# Designing a minibinder for very short patch repair endonuclease

The target is the bacterial very short patch repair endonuclease.

Target sequence: MMSGIRGKDTKPELMIRKALHARGYRYRLHSPAVPGKPDLFLRRYGAAIFVHGCFWHGHDCHLFKLPSTRTEFWQQKIDRNRARDAEVEAALREQGWRRLVIWECALKGKFRKSLDAVLDEVAAWLAGDCRSLEIRGAG

Starting binder, our first reference: NKEAEKVVYELYDLYADLAENGDPNYEAKVRKFIDENAEDIKLFYGFDDKQLEWHKSYMVFYVEQLMQ

Modelled complex:
């Protein structure tokens, strides 16, 4: 559910899709048989790509701070999301799919990388044989 | 910056209120809050104006997910 914000509506996901398409990659936006409902699925590479919001997924970076108000509410929600992410990762591994996470902090904020740099990392990973990668901000 | 951090926490508090009440105007209220506090939010996260526009969509989505 939270791997892609309403799937196709966020700028970070759209930005990644357009840039990959421009580089000649083809992908599917709806792959119900692939765990976690990835934002992109590149069947040629067996690769599921997720664009994760740092706050929503509790990422250890400058874009995430647990709020000091309603802390139990937010902790419970974020813990559920982290548990879901772990379940998705295990299912992808069990089914033999490759997993790439592009964190929000890689794309915006003070530690962001250029879009080309992120796409170069994606391309290098796709061309190689590593099963999993997470791309995050430089800091 | 503590003032910018406080604004960001107020935004998350607004999310919880909107979701708990099922407020049908959640999108407009989130966008208004972010527009009214744009400089503090940009300072806290290190966003430029383009990134703040993208962030608004993220914030609206968070409220929608909370309503589910």
């Amino acid at each position: 559910m939270m791997s892609g914000i309403r799937g196709k509506d966020t700028k970070p996901e759209l930005m990644i899709r357009k840039a990959l398409h421009a580089r000649g990659y083809r992908y599917r936006l709806h792959s119900p048989a692939v765990p976690g409902k990835p934002d992109l699925f590149l069947r040629r590479y067996g690769a599921a790509i997720f664009v994760h919001g740092c706050f929503w997924h509790g990422h250890d970076c400058h874009l995430f701070k647990l709020p000091s108000t309603r802390t139990e509410f937010w902790q419970q929600k974020i813990d559920r999301n982290r548990a879901r992410d772990a379940e998705v990762e295990a299912a992808l591994r069990e089914q033999g799919w490759r997993r790439l996470v592009i964190w929000e902090c890689a794309l915006k904020g003070k530690f962001r990388k250029s879009l080309d740099a992120v796409l170069d990392e994606v391309a290098a990973w796709l061309a190689g044989d590593c099963r999993s990668l997470e791309i995050r901000g430089a800091g | 910056n503590k003032e910018a951090e406080k604004v960001v926490y107020e935004l998350y508090d607004l999310y919880a209120d909107l979701a708990e009440n099922g407020d049908p105007n959640y999108e407009a209220k989130v966008r208004k809050f972010i527009d009214e506090n744009a400089e503090d939010i940009k300072l806290f996260y290190g966003f430029d104006d383009k990134q703040l526009e993208w962030h608004k969509s993220y914030m609206v989505f968070y409220v929608e997910q909370l309503m589910q």

All the structures and binding effects described here are computer predictions, not laboratory measurements.

## Helix 1 and the loop between helices 2 and 3

Is p.Tyr9Asp, in the binder's first helix, worth making? Probably, yes: a gain in binding is predicted. Tyr9 rests against the target's Pro67, whereas aspartate forms a salt bridge with target Lys65 and hydrogen bonds with Ser68, including its backbone. A small acid seems to suit this polar stretch, and the candidate becomes the reference.

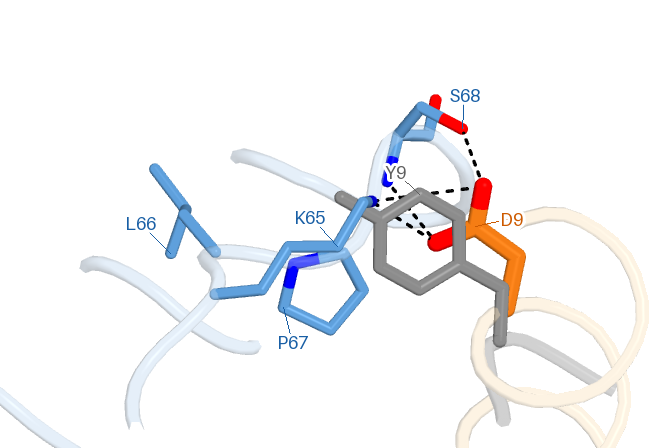
The p.Tyr9Asp site beside target Lys65, Pro67 and Ser68, with the old side chain gray, the new one orange and target residues blue. Here and below, any dashes link polar atoms that lie close in one sampled model; the text goes by what most predictions agree on, which may be fewer bonds.

Would p.Gly46Asp, in the loop, give a stronger or weaker binder? Stronger, by prediction. Glycine only grazes the target, while aspartate lies against target Lys110 and makes a backbone hydrogen bond to Arg112. Binder Tyr45 loses its backbone hydrogen bonds to the target, but negative charge near two basic residues may outweigh that. Asp46 is kept.

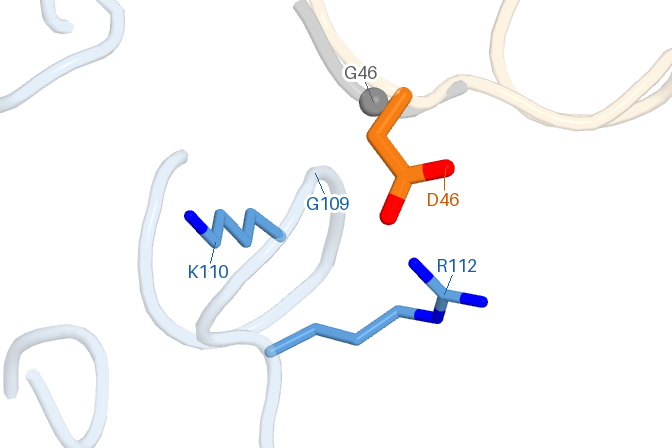
The p.Gly46Asp site with target Gly109, Lys110 and Arg112.

Does pairing p.Tyr45Leu, at the end of helix 2, with p.Asp46Arg loosen the binder's hold? Yes, the predicted hold is greatly reduced. In the reference, these positions meet target Leu63, Lys110 and Arg112. The candidate cannot be placed reliably, so we have no new contacts to read. Charge repulsion is plausible, but neither mutation can be singled out, and both are dropped.

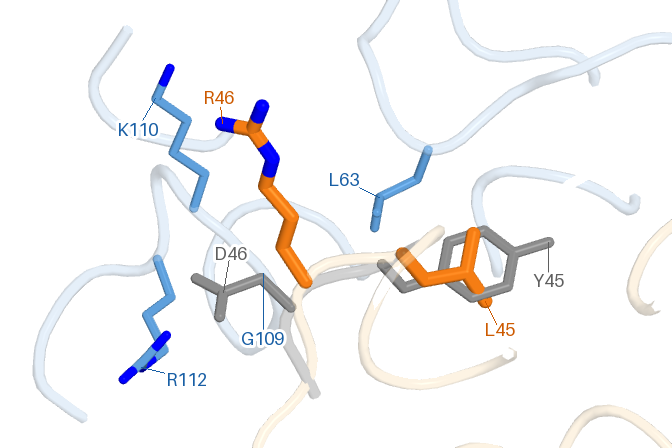
The p.Tyr45Leu and p.Asp46Arg sites with target Leu63, Lys110 and Arg112.

Is p.Asp46Ser worthwhile? Probably not; binding is predicted to fall. Serine still touches target Lys110, but the backbone hydrogen bond to Arg112 goes, along with the charge. This suggests that the basic patch prefers an acid, and Asp46 stays.

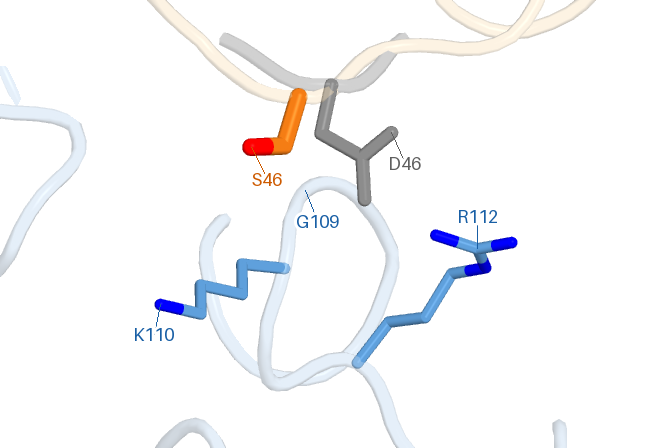
The p.Asp46Ser site with target Gly109, Lys110 and Arg112.

## Across the three helices

With p.Gln51Tyr, early in helix 3, would you expect a stronger or weaker binder? Much weaker, in the prediction. Glutamine hydrogen-bonds to the backbone of target Gly109; tyrosine bonds instead to the Leu107 backbone and to Arg112. Meanwhile, binder Phe47 loses contact with target Leu63 and Lys108. The bulky ring may make its bonds at a neighbor's expense, and it is not kept.

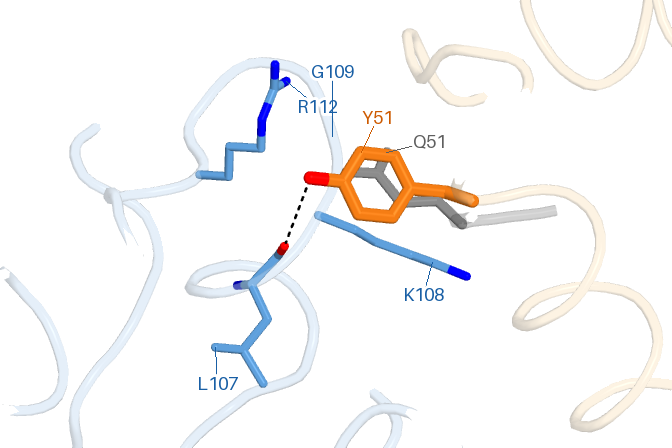
The p.Gln51Tyr site with target Leu107, Lys108, Gly109 and Arg112.

Back in helix 1, does p.Asp9Ser weaken the grip? Yes, a large loss is predicted. Serine merely brushes target Thr69, giving up the Lys65 salt bridge and the Ser68 hydrogen bonds. Binder Asp13 also trades its salt bridge with target Arg70 for a hydrogen bond to Thr69. Being small and polar is apparently not enough, so Asp9 remains.

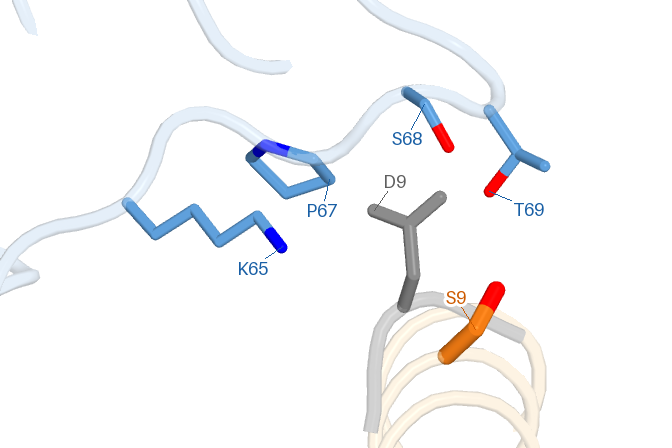
The p.Asp9Ser site with target Lys65, Ser68 and Thr69.

Is there anything to gain from p.Glu64Asp, late in helix 3? Not for binding; essentially no change is expected. The shorter acid loses glutamate's salt bridge with target Arg6 and finds no lasting partner. That bridge seems to contribute little, and the reference stands.

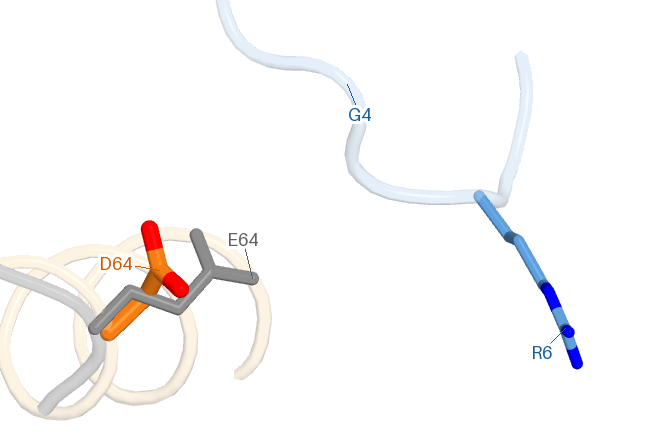
The p.Glu64Asp site with target Gly4 and Arg6.

Suppose helix 3 takes both p.Trp54Tyr and p.Tyr62Phe: stronger or weaker? Weaker, as modelled. Trp54 spans target Lys11, Pro12, Met15, Leu107 and Lys108, of which tyrosine retains only Lys11. Binder Phe62 keeps the contacts with target Phe55 and Trp56 and adds Trp74. The smaller ring at 54 is the likelier cause, though this pair cannot establish that. Neither mutation is retained.

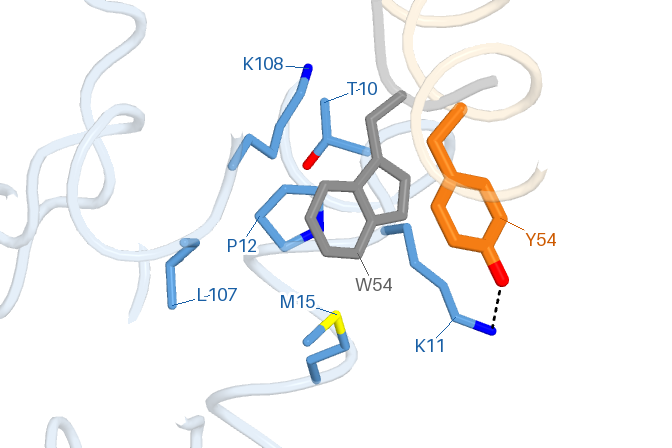
The p.Trp54Tyr site with target Lys11, Pro12, Met15, Leu107 and Lys108.

Does p.Tyr45Ile reduce how well the binder holds on? Yes, the computed hold drops sharply. Tyrosine sits against target Leu63, which isoleucine hardly reaches, and binder Phe47 loses that contact too. A shorter, branched side chain apparently cannot replace the ring, so we keep Tyr45.

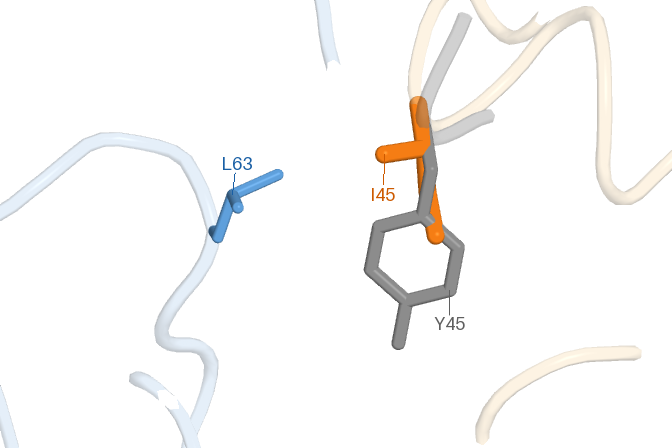
The p.Tyr45Ile site with target Leu63.

Would p.Glu64Tyr pay off? Not in predicted binding, which stays about level. The salt bridge with target Arg6 gives way to contact with Ile5. With glutamate, aspartate and tyrosine faring alike, this position looks tolerant. The reference is unchanged.

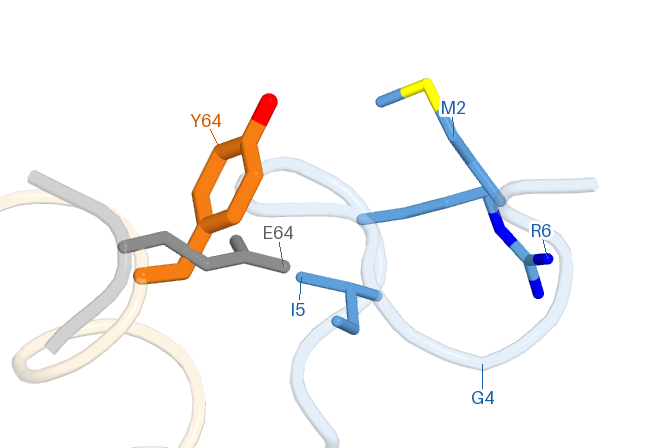
The p.Glu64Tyr site with target Ile5 and Arg6.

Would you call the p.Trp54Glu candidate stronger or weaker? Far weaker, the prediction says. Glutamate touches only target Thr10, abandoning the whole surface that tryptophan covers and forming no salt bridge with target Lys11 or Lys108. Broad packing seems to matter more here than complementary charge, and Trp54 stays.

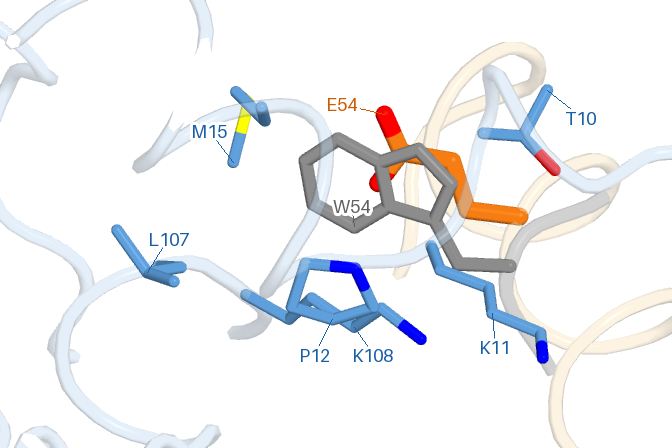
The p.Trp54Glu site with target Thr10, Lys11, Pro12 and Lys108.

Does p.Tyr15Val, in helix 1, loosen the hold? No, the predicted hold becomes firmer. Both side chains lie against target Trp74. Elsewhere, binder Phe44 and Gln51 gain contact with target Lys65 and Arg112 respectively, while binder Ala16 loses target Phe73. These shifts do not clearly explain the gain. Val15 joins the reference.

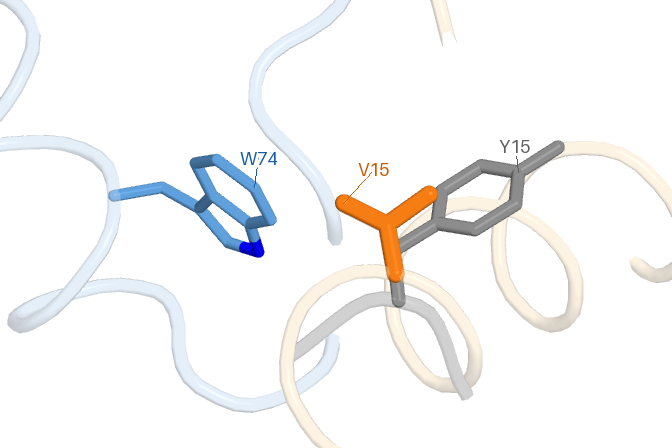
The p.Tyr15Val site with target Trp74.

## Helix 3 and the loop leading into it

Are p.Gln51Asp and p.Tyr62Ile worth making together? Probably, yes: binding is predicted to improve. Asp51 preserves the hydrogen bond to the backbone of target Gly109 and adds a salt bridge with Arg112. Binder Ile62 keeps target Phe55 and Trp56 and also reaches Trp74. Nearby, binder Tyr58 leaves target Pro12 and Glu104 and hydrogen-bonds to the backbones of Gly53 and Trp56. Either the charge pairing or the hydrophobic fit could be responsible, and both mutations go forward.

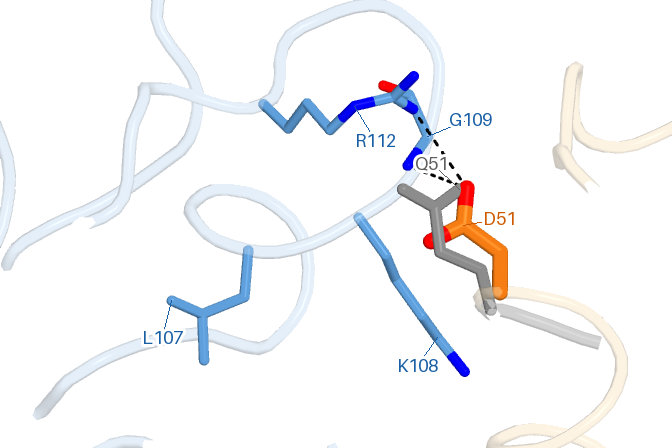
The p.Gln51Asp site with target Lys108, Gly109 and Arg112.

Is the binder stronger or weaker with p.Ser57His? Neither; it is predicted to be comparable. Serine touches target Ile5, while histidine only skims Lys11. Little seems to depend on that contact, and the reference keeps Ser57.

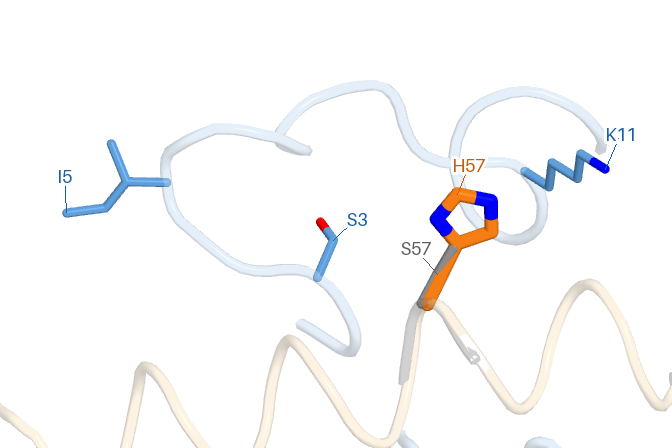
The p.Ser57His site with target Ser3, Ile5 and Lys11.

Do p.Phe47Arg in the loop and p.Phe61Pro in helix 3 together reduce the hold? Yes, severely, according to the prediction. Arg47 forms a salt bridge with target Glu104 but gives up phenylalanine's contacts with Leu63, Lys108 and Gly109. Binder Pro61 loses the contacts with target Met1, Met2, Ser3 and Trp56, and proline may also distort the helix. We cannot divide the blame, and both are discarded.

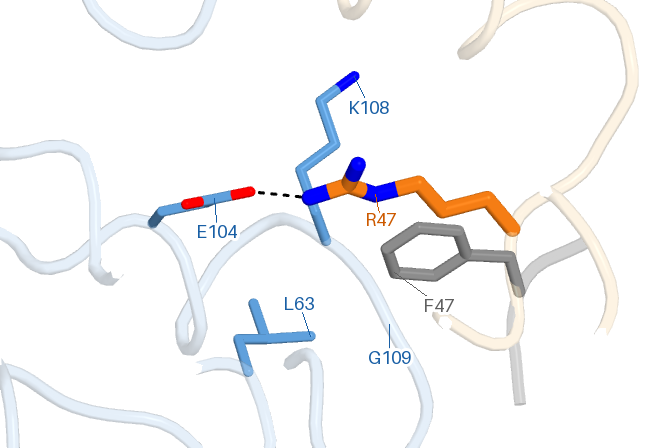
The p.Phe47Arg site with target Leu63, Glu104, Lys108 and Gly109.

Is p.Asp51Leu a useful exchange? Probably not; weaker binding is expected. Leucine lies against target Lys108 and Arg112, but its side chain can form neither the Gly109 hydrogen bond nor the Arg112 salt bridge. Those polar interactions appear to count, so Asp51 remains.

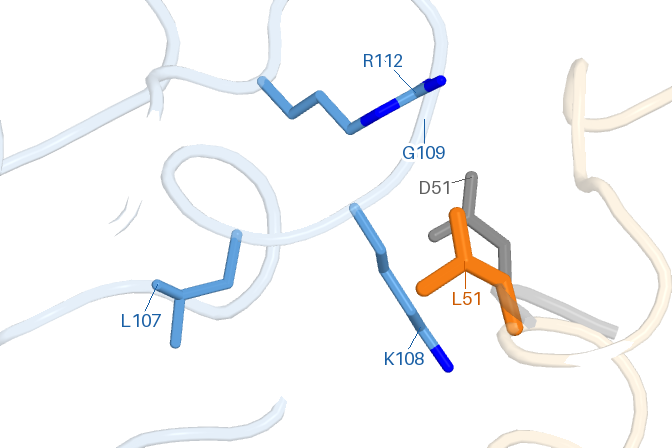
The p.Asp51Leu site with target Lys108, Gly109 and Arg112.

Would p.Phe61Tyr make the binder stronger or weaker? Neither; modelled binding is much as before. The ring still covers target Met1, Met2 and Ser3, gaining a hydrogen bond to the Met1 backbone while losing Trp56. These changes may offset each other, and Phe61 stays.

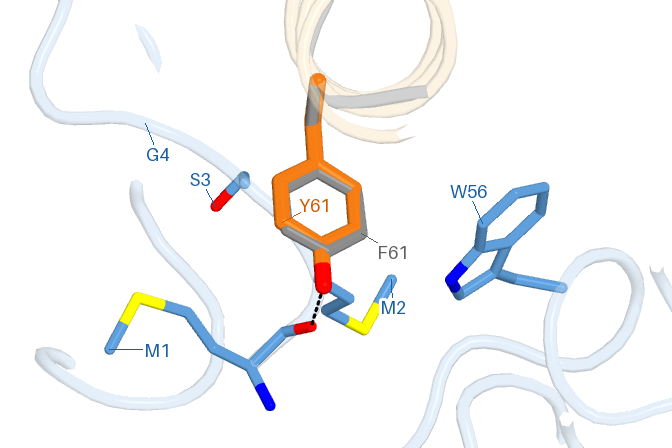
The p.Phe61Tyr site with target Met1, Met2, Ser3 and Trp56.

## The whole interface

The best candidate carries p.Tyr9Asp, p.Tyr15Val, p.Gly46Asp, p.Gln51Asp and p.Tyr62Ile, and is predicted to bind far better than the starting design.

Its sequence: NKEAEKVVDELYDLVADLAENGDPNYEAKVRKFIDENAEDIKLFYDFDDKDLEWHKSYMVFIVEQLMQ

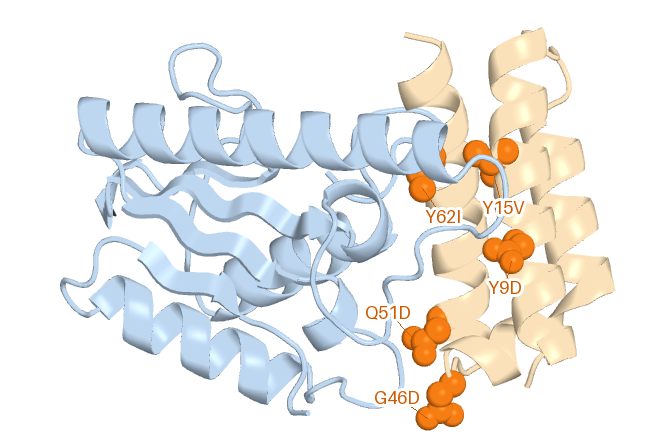
The final complex, with the target pale blue, the binder pale orange and side chains that differ from the start as orange spheres.

What does this target want from a binder? The predictions favor short acids facing its basic loops: binder Asp9 by target Lys65 and Ser68, and binder Asp46 and Asp51 by the target stretch from Lys108 to Arg112. Binder Asp13, Asp17 and Glu20 similarly pair with target Arg70, although no candidate tests them.

They also favor keeping broad rings at binder Tyr45, against target Leu63, and binder Trp54, between target Lys11 and Lys108. Smaller hydrophobic residues suit the target's aromatic patch of Phe55, Trp56 and Trp74: valine at binder position 15 and isoleucine at 62, the latter tested only alongside Asp51. Binder position 61 accepts phenylalanine or tyrosine, while 57 and 64 tolerate the substitutions tried.

In the binder, the predictions argue against removing the acids at 9, 46 or 51, putting a bulky ring at 51, shrinking the rings at 45 or 54, and combining arginine at 47 with proline at 61.